The target is a DUF465 domain-containing protein from Wenzhouxiangellaceae.

Target sequence: MSQSVIEKFRKFLSREERERILKREKLHKILKKMRKKQKELEEELAECHDVETASKLRKKIRILQEQRRKGTEMLAELRRLARQAEGGSHQSR

Starting nanobody, numbered sequentially along its chain: QVQLVESGGSLVQPGGSLRLSCAASGRIFSIQTMGWFRQAPGKEREFVAAIFWRSGLANYADSAKGRFTLSRDNTKNTVYLQMNSLKPDDTAVYYCAAKVRLPGASPGEKTGYWGQGTQVTVSS

All structures and binding outcomes described here are computed predictions, not measurements.

The first step is A58->P in the binder's CDR2, where alanine makes a backbone hydrogen bond to target T53. The variant is expected to be a stronger binder and becomes the running best. Proline keeps the same bond, so the contacts do not explain the gain; its ring may hold the loop in a suitable shape.

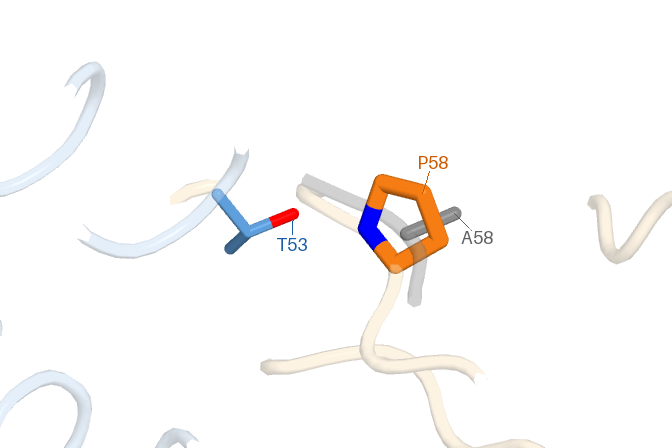
A58->P beside target T53, with the old side chain gray, the new one orange and target residues blue. In every panel, a dashed line is a polar contact in that particular model; the description keeps to bonds found in a majority of the models.

N59->Y replaces a CDR2 asparagine that lies against target C48 and hydrogen-bonds to the backbone of H49 and D50. The substitution is predicted to be harmless but no improvement, and N59 stays. Tyrosine gives up those bonds and rests on target D50, perhaps trading polar contacts for surface contact of similar worth.

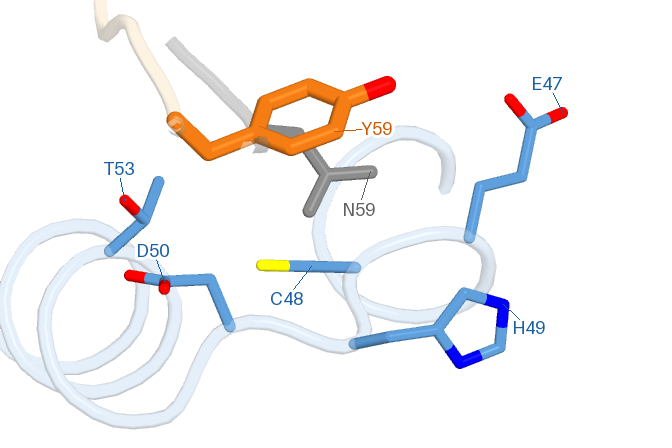
N59->Y with target E47, C48, H49, D50 and T53.

Q32->R + T33->S alters CDR1, where Q32 hydrogen-bonds to target E47 and T33 only grazes it. Together they are predicted to strengthen binding, and both enter the running best. R32 lies against target E40 and forms a salt bridge with E43, S33 makes no lasting contact, and the binder's K110 gains a salt bridge to E47. Added positive charge plausibly suits this acidic stretch of helix, though neither substitution is tested alone.

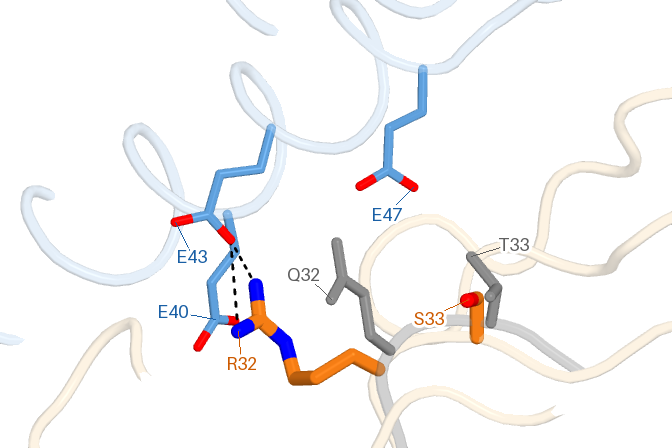
Q32->R + T33->S with target E40, E43 and E47.

F52->Y adds a hydroxyl to a CDR2 ring that nestles among target E44, E47, C48, T53 and L57. This is predicted to weaken binding greatly, so F52 is kept. Tyrosine loses touch with target E47 and L57, and the binder's N59 loses its hold on the C48 to D50 loop. The site probably has little room for an extra polar group.

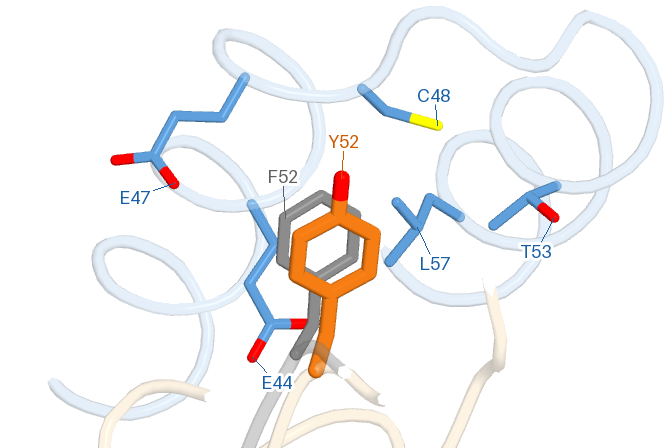
F52->Y with target E44, E47, C48, T53 and L57.

R54->K changes a CDR2 arginine that lies along target K37, E40 and L41, forms a salt bridge with E40 and bonds through its backbone to E44, while sitting near the like charge of K36. The lysine variant is expected to be a weaker binder and is set aside. It keeps the salt bridge and backbone bond but no longer reaches L41, and the binder's K110 loses target E47. Positive charge alone is apparently not enough at position 54.

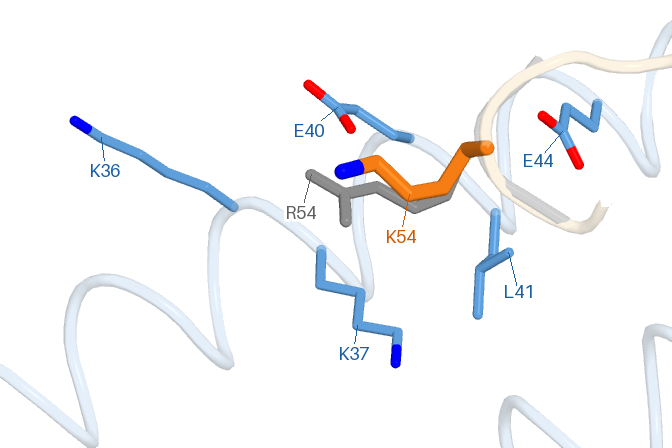
R54->K with target K36, K37, E40, L41 and E44.

F52->K + R54->F replaces both the ring beside target C48 and the arginine paired with target E40. The combination is predicted to be harmful and is not kept. K52 misses target E47 and L57, while F54 covers K37, E40 and L41 without a salt bridge. The binder's R101 gains a bridge to target E43, but P58 loses its bond to target T53. A charge in the ring's snug site is a plausible cause, although the two effects cannot be separated.

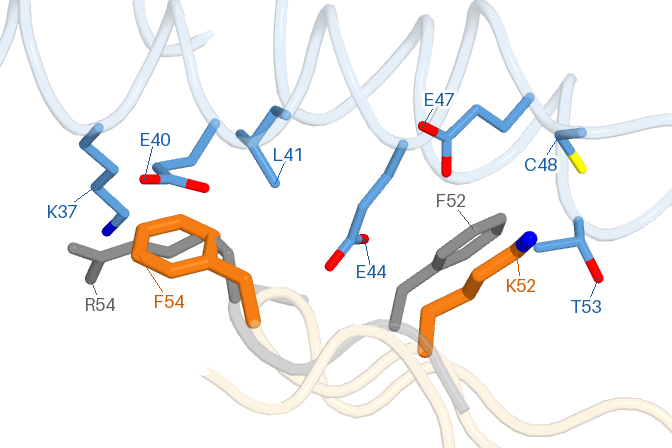
F52->K + R54->F with target K37, E40, L41, E44, E47, C48 and T53.

S55->D acts on a CDR2 serine that hydrogen-bonds to target E44 through both backbone and side chain. It is predicted to weaken binding sharply, and S55 remains. No reliable bound arrangement emerges. Aspartate would probably replace a hydrogen-bond donor with a negative charge facing the glutamate.

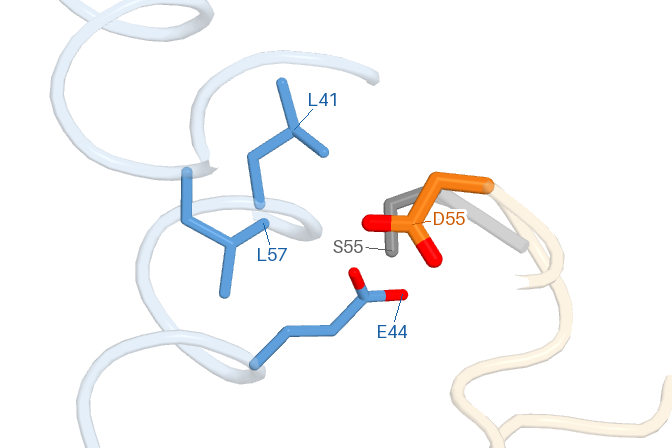
S55->D laid onto the earlier design's pose, with target L41, E44 and L57.

F52->R puts arginine in place of the ring that spans target E44, E47, C48, T53 and L57. The result is expected to be a far weaker binder and is dropped. The complex cannot be modelled with confidence. Despite the nearby glutamates, this site seems to call for nonpolar shape more than opposite charge.

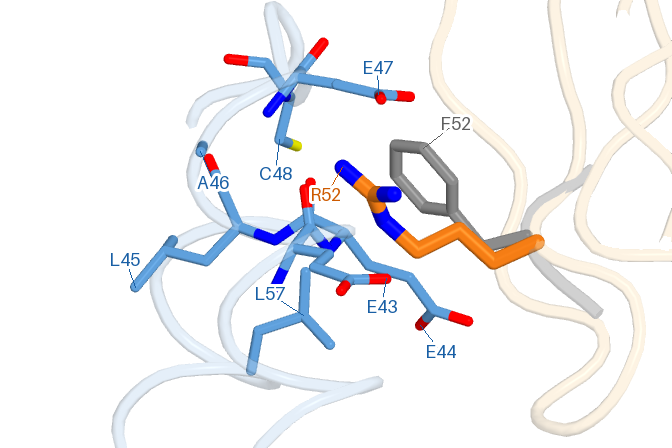
F52->R laid onto the earlier design's pose, with target E43, E44, L45, A46, E47, C48 and L57.

R54->N + S55->L changes the two neighbors that bond to target E44, the first of which also covers K37, E40 and L41. The pair is predicted to be harmful, leaving the running best unchanged. N54 holds no persistent contact, and L55 leans on target L41 and K60. These nonpolar contacts probably cannot repay the lost bonds to E44 and E40.

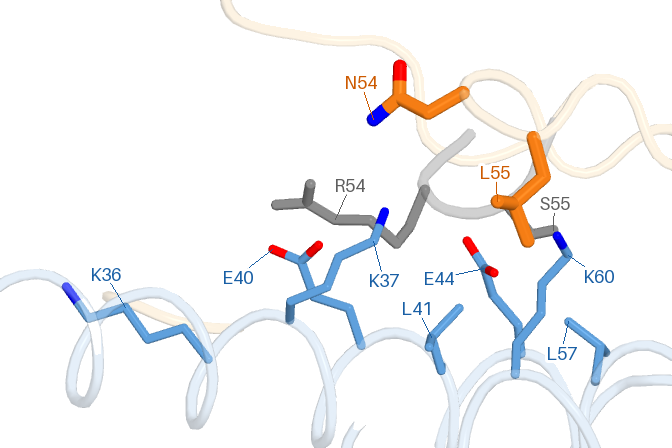
R54->N + S55->L with target K36, K37, E40, L41, E44, L57 and K60.

R54->I removes the charge that pairs with target E40 and sits near K36. Binding is predicted to stay about the same, and R54 is retained. Isoleucine lies against target E40, L41 and E44 and preserves the backbone bond to E44. The salt bridge thus looks dispensable. Since isoleucine reaches L41 and lysine does not, nonpolar contact there may matter more.

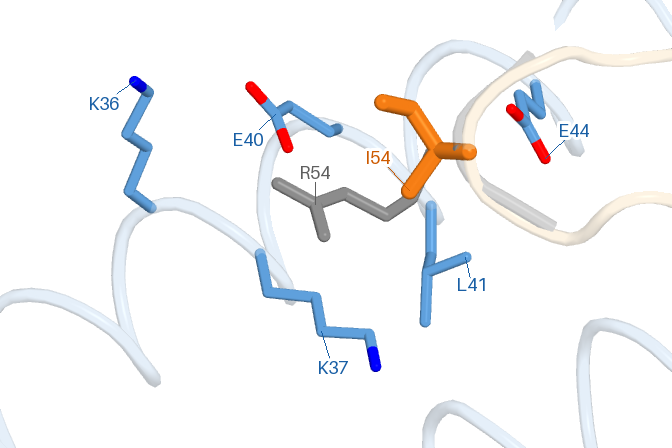
R54->I with target K36, K37, E40, L41 and E44.

L57->P concerns the binder's CDR2 leucine that rests against T53, K56 and L57 of the target. The substitution is predicted to be very harmful and is discarded. The model finds no dependable way to dock the variant. Proline would shorten the side chain and constrain the backbone, either of which could spoil the fit.

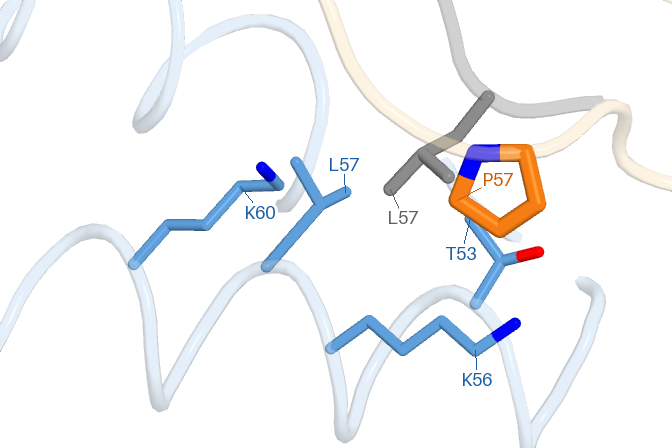
Binder L57->P laid onto the earlier design's pose, with target T53, K56, L57 and K60.

R32->S + L57->F replaces the arginine that engages target E40 and E43, along with the leucine facing target T53, K56 and L57. This design is expected to be a much weaker binder and is not carried forward. S32 merely brushes target E44, and the bridge from binder K110 to target E47 disappears. F57 keeps the leucine's partners and adds target K60, so a wider contact does not ensure a gain. Lost charge pairing, excess bulk or both could be responsible.

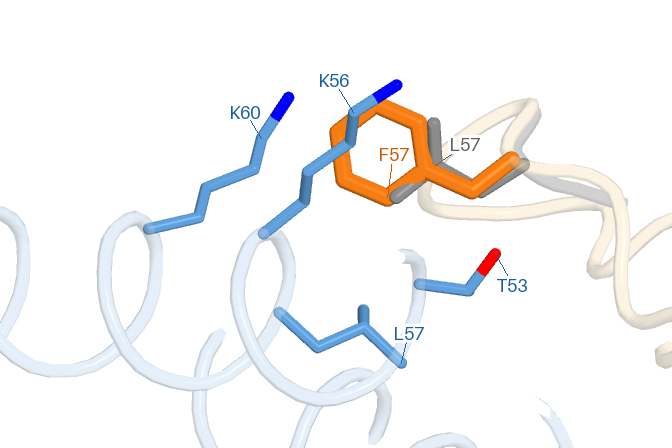
Binder L57->F with target T53, K56, L57 and K60.

W53->L + R54->F changes a CDR2 tryptophan that only skims target E44 and the arginine lying across K37, E40 and L41. The pair is predicted to be helpful and joins the running best. L53 remains peripheral, while F54 covers the same three target residues and keeps the backbone bond to E44. Elsewhere, binder Y60 gains a backbone bond to target D50, and binder R101 pairs with target E43 and escapes the like charge of K36. A neutral ring may suit this lysine-flanked patch, but the smaller residue at 53 may share the credit.

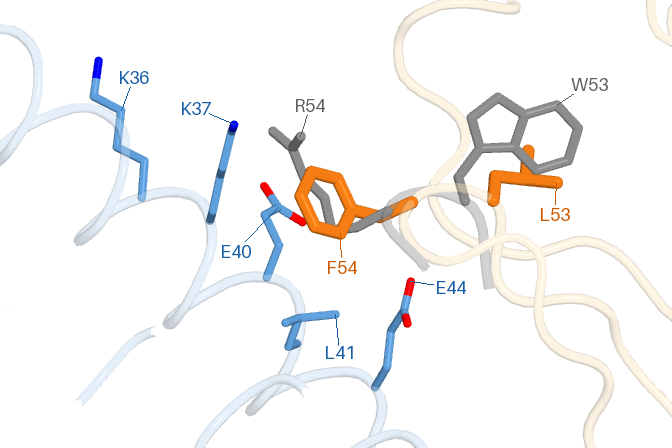
W53->L + R54->F with target K36, K37, E40, L41 and E44.

R32->F + P58->I replaces an arginine now bridged to target E40 and the proline whose backbone bonds to target T53. The change is predicted to be harmless, with no clear gain, so the running best stands. F32 spreads over target E43, E44 and E47, and I58 keeps the backbone bond. The ring's broad contact may make up for the lost salt bridge.

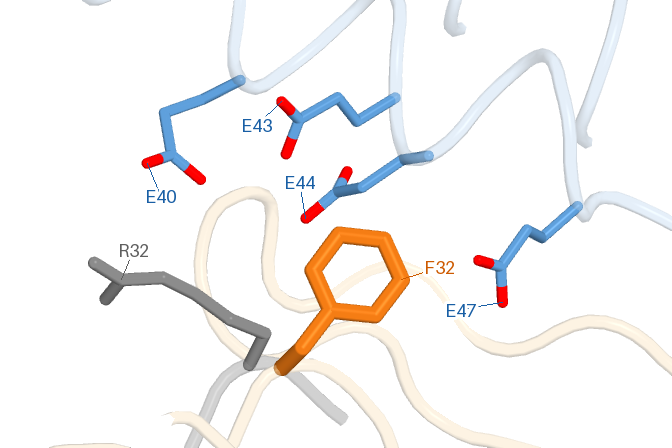
R32->F with target E40, E43, E44 and E47.

F52->I + P107->N alters the ring against target E44, E47, C48 and T53, and a CDR3 proline at the fringe of target K39. Together they are predicted to weaken binding severely, and neither is kept. No trustworthy complex results. Earlier losses at position 52 make isoleucine the likelier cause, though P107 may help shape its own loop.

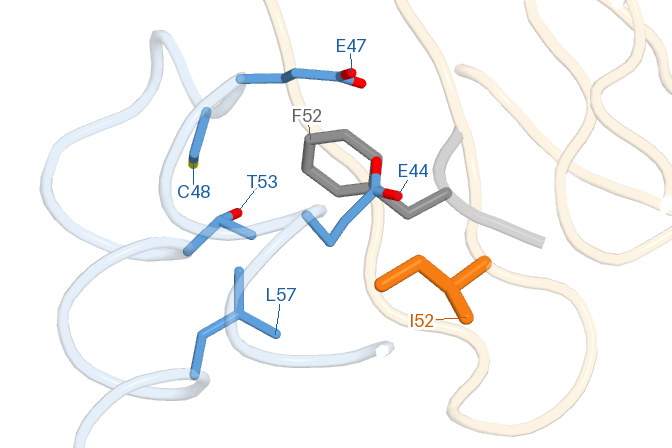
F52->I with target E44, E47, C48, T53 and L57.

L53->I + S55->G changes a leucine in faint contact with target E44 and the serine hydrogen-bonded to it. The variant is expected to be a far weaker binder and is set aside. Its placement on the target is uncertain. Glycine removes the hydroxyl and may loosen the loop, while branching near the backbone at 53 could add strain.

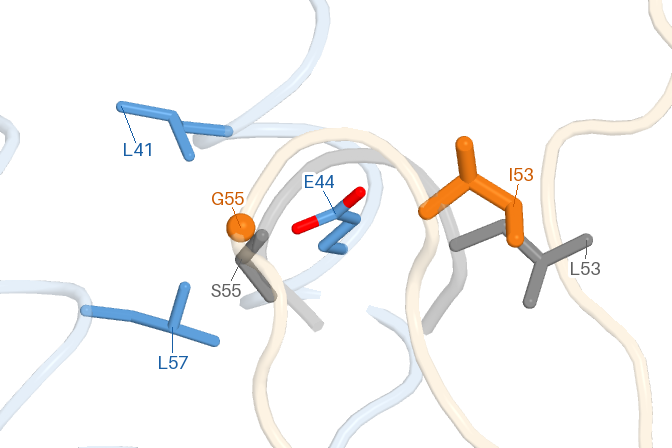
L53->I + S55->G with target L41, E44 and L57.

R32->E + L57->Y reverses the charge paired with target E40 and enlarges the leucine beside target T53, K56 and L57. The combination is predicted to be very harmful and is dropped. E32 now faces the like charge of target E40, Y57 extends to target K60, and binder K110 again loses target E47. Repulsion is a likely contributor, but the aromatic residue at 57 may also cost something.

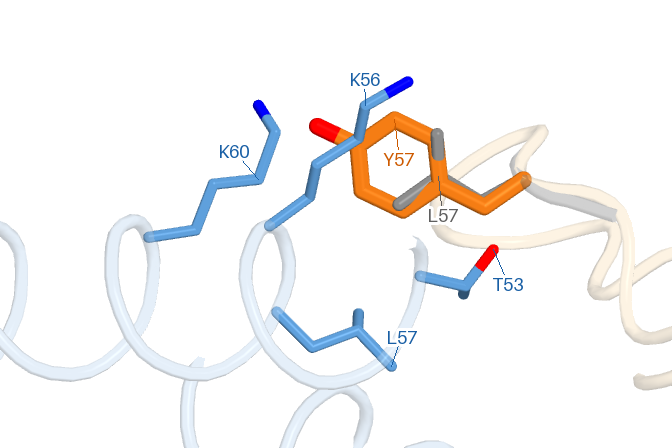
Binder L57->Y with target T53, K56, L57 and K60.

F54->S + P58->A removes the ring covering target K37, E40 and L41 and restores alanine beside target T53. The pair is predicted to weaken binding and is not adopted. S54 hydrogen-bonds to target K37, E40 and E44 but leaves L41, and A58 keeps its backbone bond. The new polar bonds apparently fail to offset the lost nonpolar cover, the loss of the proline favored earlier, or both.

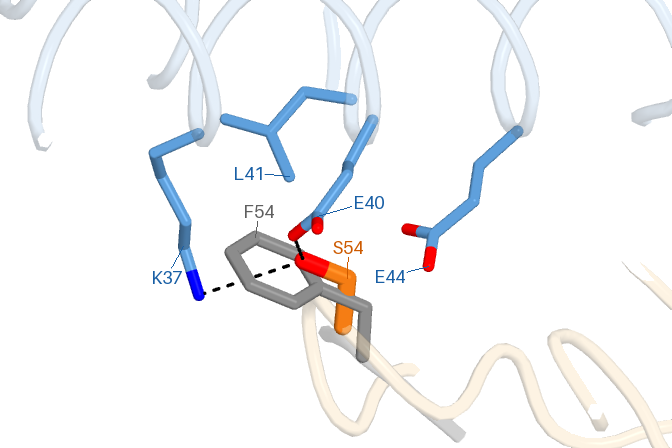
F54->S with target K37, E40, L41 and E44.

The best design overall carries Q32->R + T33->S + W53->L + R54->F + A58->P. It is expected to be a much stronger binder than the starting nanobody, and its interface is modelled with confidence.

Final sequence: QVQLVESGGSLVQPGGSLRLSCAASGRIFSIRSMGWFRQAPGKEREFVAAIFLFSGLPNYADSAKGRFTLSRDNTKNTVYLQMNSLKPDDTAVYYCAAKVRLPGASPGEKTGYWGQGTQVTVSS

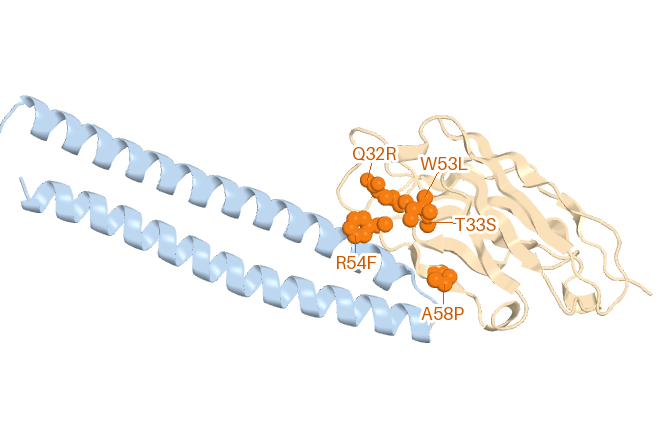
The whole final complex, with the target pale blue, the binder pale orange and side chains that differ from the start as orange spheres.

The predictions favor a binder whose CDR2 carries the interface. They favor phenylalanine at 52 against target E44, E47, C48 and T53, and serine at 55 to hydrogen-bond with target E44. Position 54 does best with a side chain that covers target L41, with phenylalanine alongside L53 in the best design. Leucine is preferred at 57 and proline at 58, while 59 accepts asparagine or tyrosine. Around this core, the binder's R32, K65, K99, R101 and K110 offer positive charge to target E40, E43, E47 and D50, although a ring at 32 appears tolerable.

The predictions argue against tyrosine or arginine at 52, lysine at 54, aspartate at 55 and proline at 57. On the less certain evidence of paired substitutions, they also disfavor lysine or isoleucine at 52, small polar residues at 54, glycine or leucine at 55, aromatic residues at 57, and serine or glutamate at 32.